# Nanobody mutants against a bacterial cysteine methyltransferase

Target sequence: MTKAGEQKSQVWRAVSVIPFGKIATYGQIAKLAGLPGHARYVGYCLRLLPSDTKLPWHRVANAKRQLSFPIGSERYKKQQSLLADEGVFLKNNRHNSPWSPSTTKLKEISKSHPPR

Starting nanobody, numbered sequentially along the chain: QVQLQESGGGLVQAGGSLRLSCVASGRISSSNQMVWFRQAPGKERKFVAAIVPDEIVYAESVKGRFTISRDNAKNTVHLQMNSLKPEDTAVYYCHSQDLNTGEAYWGKGTQVTVSS

Backbone model:
Amino acid sequence: MTKAGEQKSQVWRAVSVIPFGKIATYGQIAKLAGLPGHARYVGYCLRLLPSDTKLPWHRVANAKRQLSFPIGSERYKKQQSLLADEGVFLKNNRHNSPWSPSTTKLKEISKSHPPR
Amino acid sequence: QVQLQESGGGLVQAGGSLRLSCVASGRISSSNQMVWFRQAPGKERKFVAAIVPDEIVYAESVKGRFTISRDNAKNTVHLQMNSLKPEDTAVYYCHSQDLNTGEAYWGKGTQVTVSS
Repeated sequence: MTKAGEQKSQVWRAVSVIPFGKIATYGQIAKLAGLPGHARYVGYCLRLLPSDTKLPWHRVANAKRQLSFPIGSERYKKQQSLLADEGVFLKNNRHNSPWSPSTTKLKEISKSHPPR
Repeated sequence: QVQLQESGGGLVQAGGSLRLSCVASGRISSSNQMVWFRQAPGKERKFVAAIVPDEIVYAESVKGRFTISRDNAKNTVHLQMNSLKPEDTAVYYCHSQDLNTGEAYWGKGTQVTVSS
């Protein structure tokens, strides 16, 4: 596996651990993937996903708790629909379900989930 | 502890109407979101309609056909379903979640069957 392929796998694995009905920021995912400060790279990795992916990309939003797509766009509507199926609804274009794992929990996730 | 009980399901011809009710047996604050979900056989549970504190939200597949409403005096949420289609066939579940505490409650569901 190439270095770039390994980094993408780390991002995808980090996204896969976001709990149902909770929303992580791009920065949180970057940190969990071992790429602190690389929130834009997380966005890049998520844009590479096929349209029929089962990875929960819809559980990732920006630090302002907003979806990153233009309001009313096809991808905005798809993400909004997937979030609604988890009981997460937007108010004033912001979600109210941020994922806030404890520092101890984050360390356990990083240790107990070595990437392949 | 809150218990939710749905009623009003049944068998109806395509183009027909049904009105579902969900009665709560405990106090539900105005800060709770009230949601209808549905689950067709062999499929994932899907969002239908919700009352969140400041607005009403519908899935695209039901907009203009279904209407959600709440009667706080009777601790009841309704789903008026018009212009029913065979693809609306599912078990419909009432769901309540306190947005401050995260406590969530589910009803047992009511079967809706739409024949063509």

All structures and effects reported here are computed, not measured.

## 1. Positions 33 and 50

The first mutant changes Q to T at position 33 (CDR1) and A to V at position 50 (CDR2). Both original residues rest against target F89, and Q33 also hydrogen-bonds to the backbone of target G87.

The sequence containing these mutations is predicted to bind far more loosely, and the starting design remains the parent sequence. No reliable pose emerges. Threonine may be too short to reach G87, or valine too bulky beside F89.

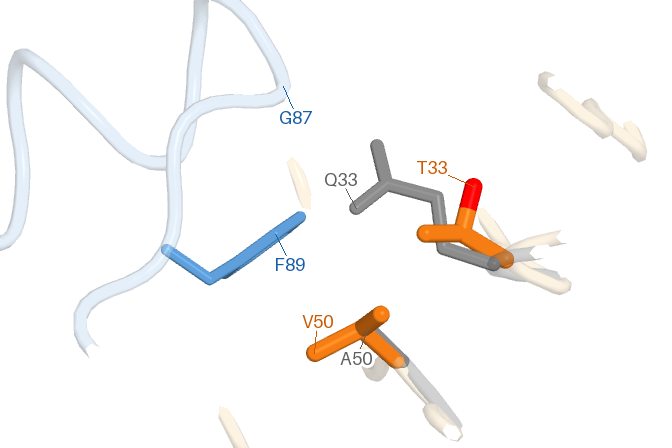
Q to T at position 33 and A to V at position 50, overlaid on the parent pose near target G87 and F89, with old side chains gray, new ones orange and target residues blue. Here and below, any dashes link polar atoms that lie close in one sampled model; some don't hold up in repeat predictions, and the text doesn't count them.

## 2. Positions 50, 52 and 57

Three mutations fall in CDR2: A to G at position 50, V to M at position 52 and V to A at position 57. A50 and V52 lie against target F89, while V57 only grazes it.

Under these mutations, the interface is expected to become much weaker, so none is kept. The placement of the nanobody is uncertain. Trimming two side chains and lengthening another plausibly spoils the nonpolar fit around the F89 ring.

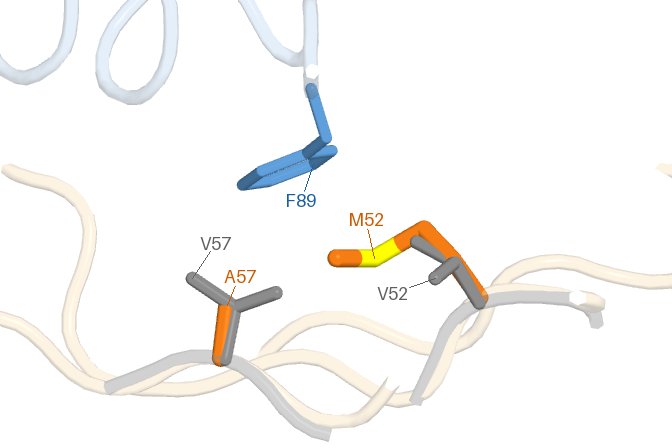
V to M at position 52 and V to A at position 57, overlaid on the parent pose beside target F89.

## 3. Positions 33, 54 and 97

This mutant changes Q to Y at position 33, D to N at position 54 (CDR2) and Q to N at position 97 (CDR3). Q33 contacts target G87 and F89, D54 forms a salt bridge with target K91, and Q97 brushes G87.

Set against the parent sequence, the variant is a much weaker predicted binder and is dropped. Its pose is unresolved, but asparagine lacks the charge for a salt bridge, and tyrosine may not reproduce the glutamine's hydrogen bond.

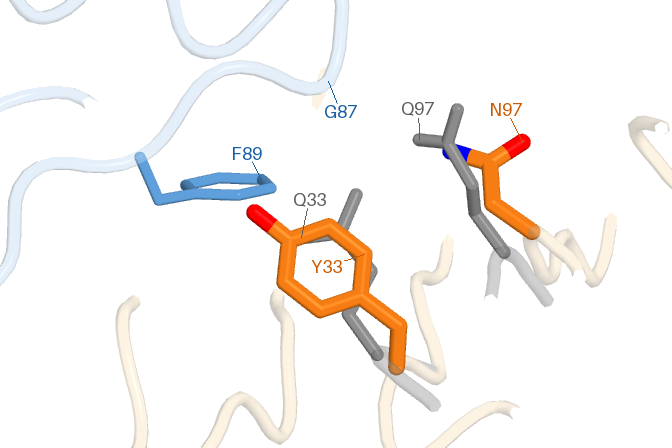
Q to Y at position 33 and Q to N at position 97, overlaid on the parent pose near target G87 and F89.

## 4. Positions 35 and 54

The mutations are V to L at position 35 (CDR1) and D to G at position 54. V35 sits against target F89, and D54 pairs with target K91.

The sequence containing both is predicted to bind far more loosely and is discarded. No dependable complex is modelled. The loss of the acidic group, crowding of F89 by leucine, or both could be responsible.

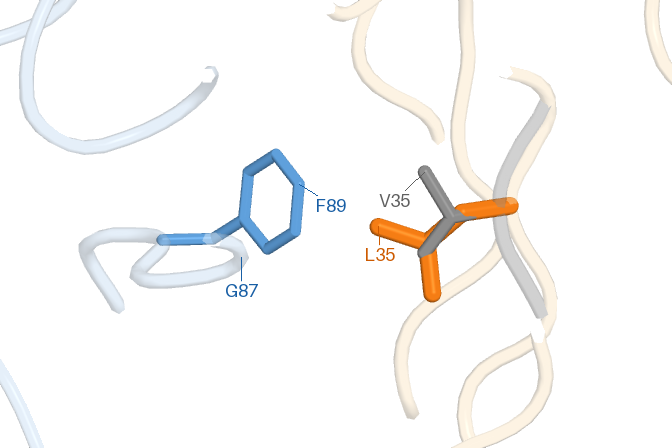
V to L at position 35, overlaid on the parent pose near target G87 and F89.

## 5. Positions 57 and 97

This mutant changes V to M at position 57 and Q to K at position 97. The original residues make only marginal contact, with target F89 and G87 respectively.

Under these mutations, the interface is predicted to become stronger, and the mutant becomes the parent sequence. M57 packs against F89, while K97 lightly touches target G21 and S97. Fuller coverage of the ring may help, as may the long, charged lysine, but their contributions cannot be separated.

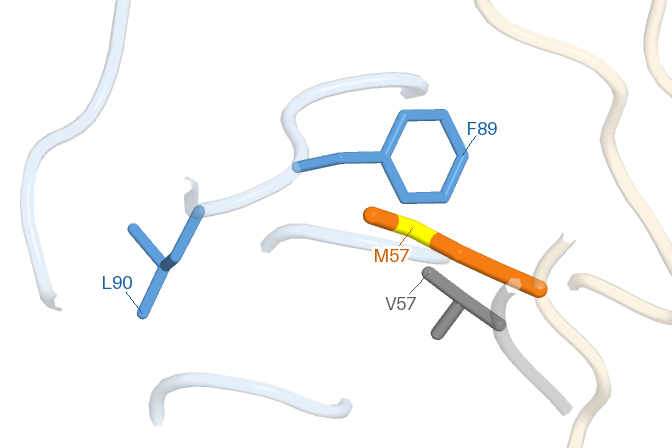
V to M at position 57, with target F89 and L90.

## 6. Positions 33 and 55

The mutations are Q to R at position 33 and E to D at position 55 (CDR2). Q33 bonds to target G87 and leans on F89, whereas E55 hardly reaches target K91.

The variant, set against the parent sequence, is a far weaker predicted binder and is not retained. Its binding mode is uncertain. Because E55 makes so little contact, the larger, charged arginine at position 33 is the likelier cause.

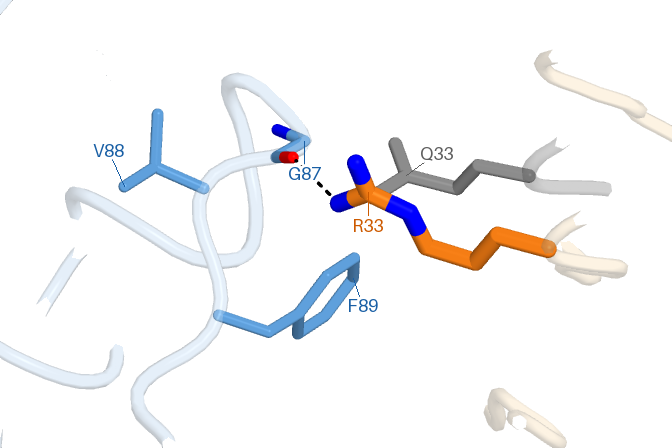
Q to R at position 33, with target G87, V88 and F89.

## 7. Positions 33, 55 and 57

This mutant changes Q to L at position 33, E to R at position 55 and M to V at position 57. Q33 and M57 both contact target F89, Q33 also bonds to G87, and E55 skims target K91.

The sequence containing these mutations is expected to bind much more loosely, leaving the parent sequence in place. No trustworthy pose is obtained. Leucine's side chain cannot hydrogen-bond, and arginine may be repelled by K91.

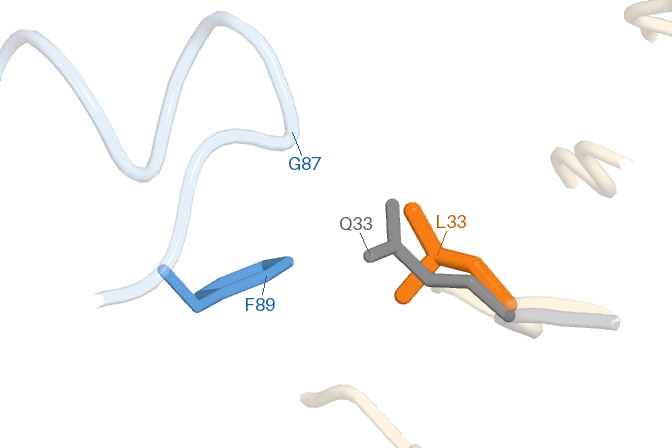
Q to L at position 33, overlaid on the parent pose near target G87 and F89.

## 8. Positions 33 and 97

The mutations are Q to T at position 33 and K to Y at position 97. Q33 engages target G87 and F89, and K97 lies at the edge of target G21 and S97.

Under this pair, the predicted interface becomes much weaker, and neither is kept. The nanobody again has no well-defined placement. Repeated losses with different replacements suggest that Q33 matters, although it is never mutated alone.

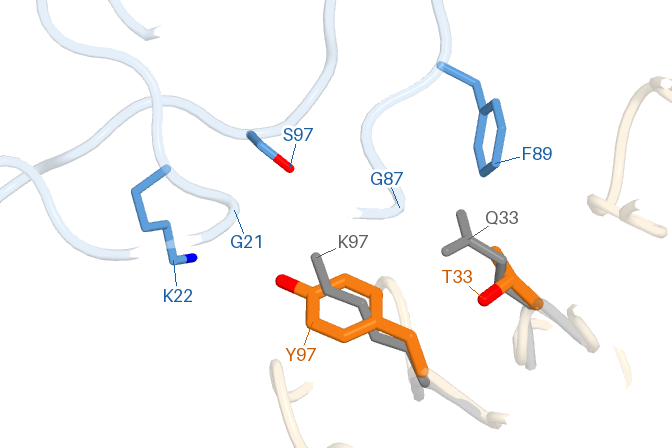
Q to T at position 33 and K to Y at position 97, overlaid on the parent pose near target G21, K22, G87, F89 and S97.

## 9. Position 55

The sole mutation is E to F at position 55, where the glutamate makes only glancing contact with target K91.

Set against the parent sequence, this variant is a stronger predicted binder and replaces it. F55 packs against both target F89 and K91. An aromatic ring can cover another ring and the hydrocarbon stem of a lysine, which probably contributes more than a loosely placed negative charge.

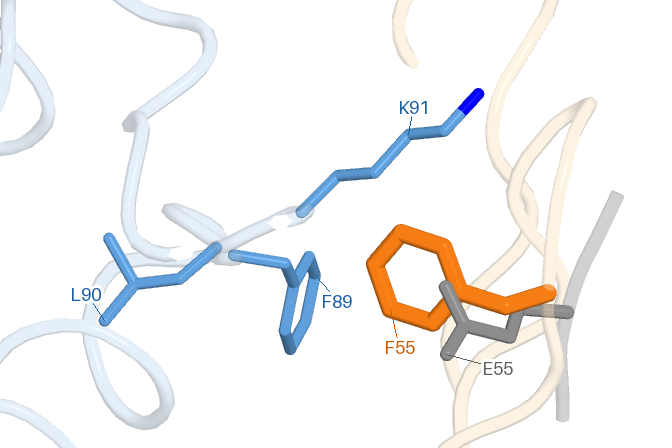
E to F at position 55, with target F89, L90 and K91.

## 10. Positions 35, 50 and 57

This mutant changes V to A at position 35, A to L at position 50 and M to L at position 57. All three parent residues press against target F89.

The sequence containing them is predicted to bind far more loosely and is set aside. The model cannot place it reliably. Every replacement is nonpolar, so shape probably matters here as well as hydrophobicity: alanine could leave a gap at position 35, and leucine could overfill position 50.

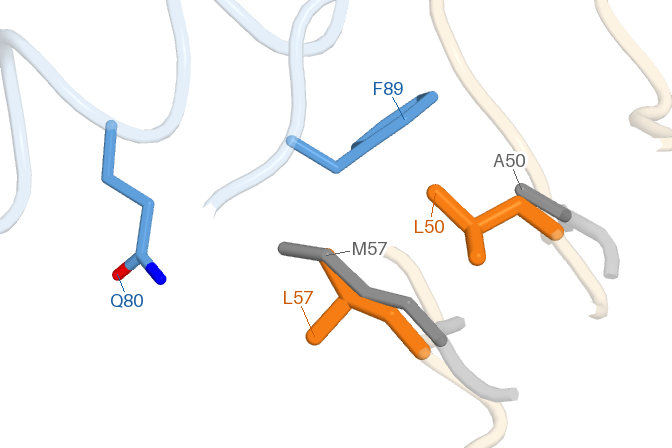
A to L at position 50 and M to L at position 57, with target Q80 and F89.

## 11. Position 104

The mutation is A to S at position 104 (CDR3), a site with no persistent target contact.

Under this mutation, the interface is expected to become neither appreciably stronger nor weaker, and the parent sequence stands. S104 also stays clear of the target, so its hydroxyl presumably has no partner there.

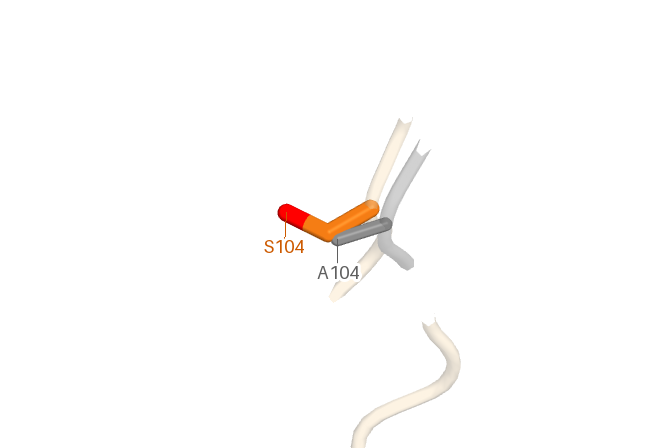
A to S at position 104, with no target residue close enough to be drawn.

## 12. Positions 57, 98 and 104

The mutations are M to V at position 57, D to N at position 98 (CDR3) and A to S at position 104. Of the parent residues, only M57 steadily contacts the target, at F89.

The variant, set against the parent sequence, is a stronger predicted binder, and all three mutations carry forward. V57 now packs against F89, so this contact does not require methionine, while N98 and S104 make no lasting contact. The contacts at these three sites do not explain the gain.

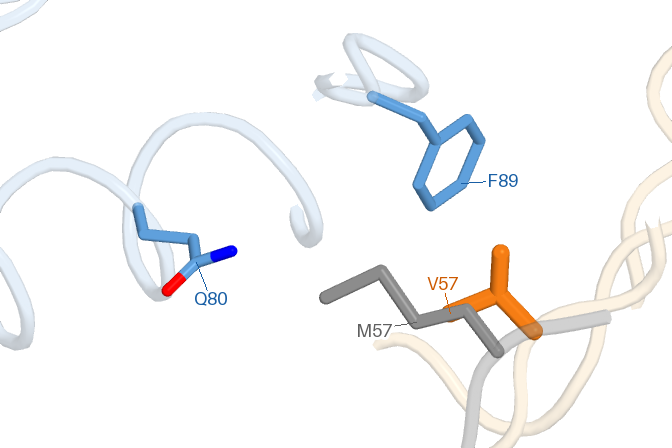
M to V at position 57, with target Q80 and F89.

## 13. Positions 35 and 55

This mutant changes V to I at position 35 and F to S at position 55. Both parent residues lie against target F89, and F55 also covers K91.

The sequence containing the pair is predicted to bind much more loosely and is dropped. I35 merely brushes target G87, S55 has no steady contact, and a hydrogen bond that K97 makes to the G87 backbone in the current parent disappears. Reduced packing around F89 is the likely cause, though either mutation could contribute.

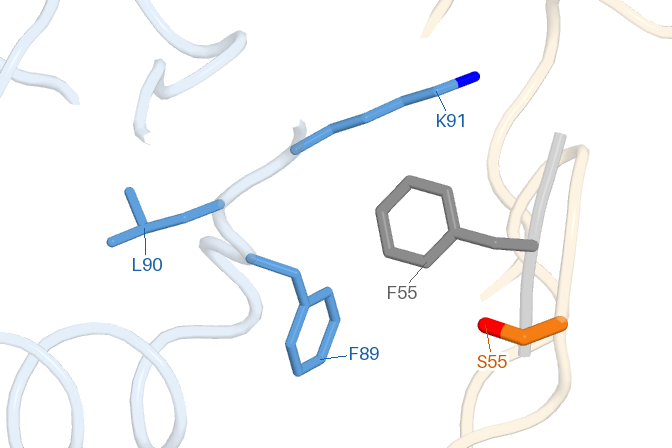
F to S at position 55, with target F89, L90 and K91.

## 14. Position 99

The mutation is L to Q at position 99 (CDR3), where leucine lightly touches target N96.

Under this mutation, the predicted interface stays about as strong, and the parent sequence is retained. Q99 touches N96 just as lightly. Elsewhere, F55 gains contact with target L90 and K97 loses its bond to G87; these shifts may offset each other or simply matter little.

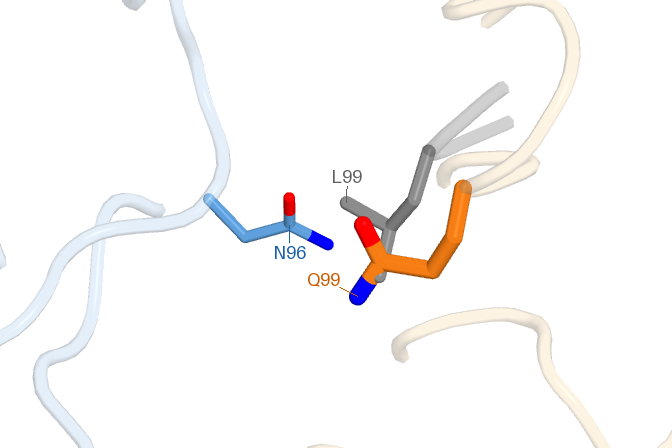
L to Q at position 99, with target N96.

## 15. Positions 32, 52 and 97

The mutations are N to D at position 32 (CDR1), V to T at position 52 and K to H at position 97. N32 has no stable target contact, V52 rests on target F89, and K97 hydrogen-bonds to the target's G87 backbone and S97.

Set against the parent sequence, the variant is a weaker predicted binder and is not kept. D32 remains out of contact, T52 only grazes F89, and H97 loses both bonds. Threonine's polarity beside the ring and histidine's shorter reach are both plausible causes.

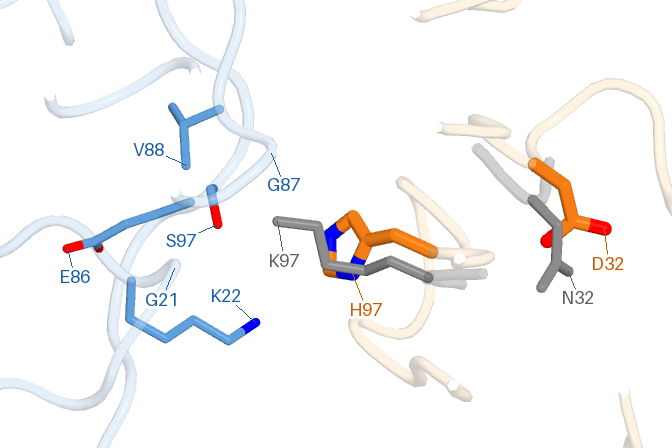
N to D at position 32 and K to H at position 97, with target residues including G21, K22, E86, G87 and S97.

## 16. Positions 33, 55 and 97

This mutant changes Q to R at position 33, F to Y at position 55 and K to Q at position 97. Q33 contacts target G87 and F89 and now also hydrogen-bonds to target N96. F55 covers target F89 and K91, and K97 bonds to target G87 and S97.

The sequence containing these mutations is predicted to bind far more loosely and is discarded. No credible pose results. Disturbing both residues that bond to G87 may explain the loss, and the effect of tyrosine alone is unknown.

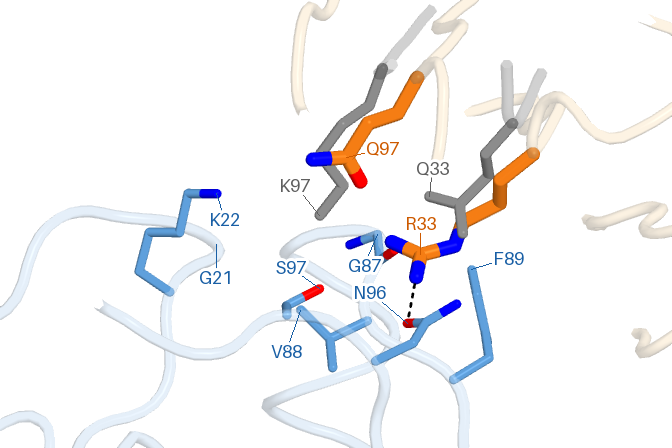
Q to R at position 33 and K to Q at position 97, with target residues including G87, F89, N96 and S97.

## Final design and target preferences

Mutant 12 is the best design overall: QVQLQESGGGLVQAGGSLRLSCVASGRISSSNQMVWFRQAPGKERKFVAAIVPDFIVYAESVKGRFTISRDNAKNTVHLQMNSLKPEDTAVYYCHSKNLNTGESYWGKGTQVTVSS

It differs from the start by E to F at position 55, Q to K at position 97, D to N at position 98 and A to S at position 104. It is predicted to bind far more tightly than the starting nanobody, with moderate confidence in the modelled interface.

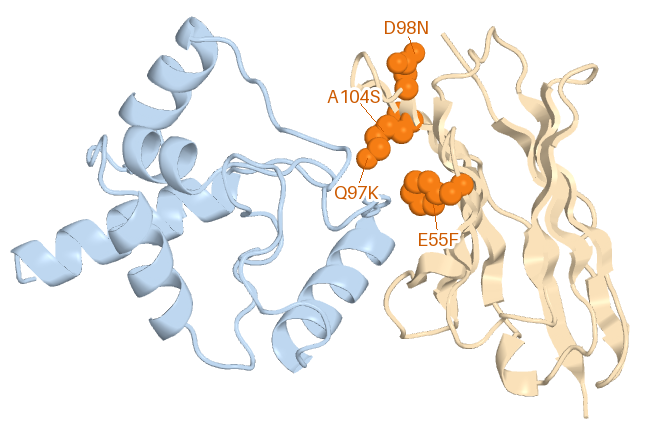
The final complex, with the target pale blue, the nanobody pale orange and side chains that differ from the start as orange spheres.

The predictions favor a close-fitting, mainly nonpolar surface around target F89, built from nanobody V35, F47, A50, V52, F55 and valine or methionine at position 57. Phenylalanine at position 55, spanning target F89 and K91, is the only individually demonstrated gain in the models.

Around this core, they favor glutamine at position 33 and lysine at position 97 for hydrogen bonds to the target's G87 backbone, N96 and S97, and aspartate at position 54 opposite target K91. Framework F37, K46 and F47, which are never mutated, hold target A84 and D85 through packing, a salt bridge and a backbone hydrogen bond. Nanobody positions 99 and 104 tolerate the polar replacements tried.

The changes to avoid are replacing Q33, removing the charge at position 54, and altering size or polarity at positions 35, 50 and 52, although each of these cautions rests on mutants with several simultaneous mutations.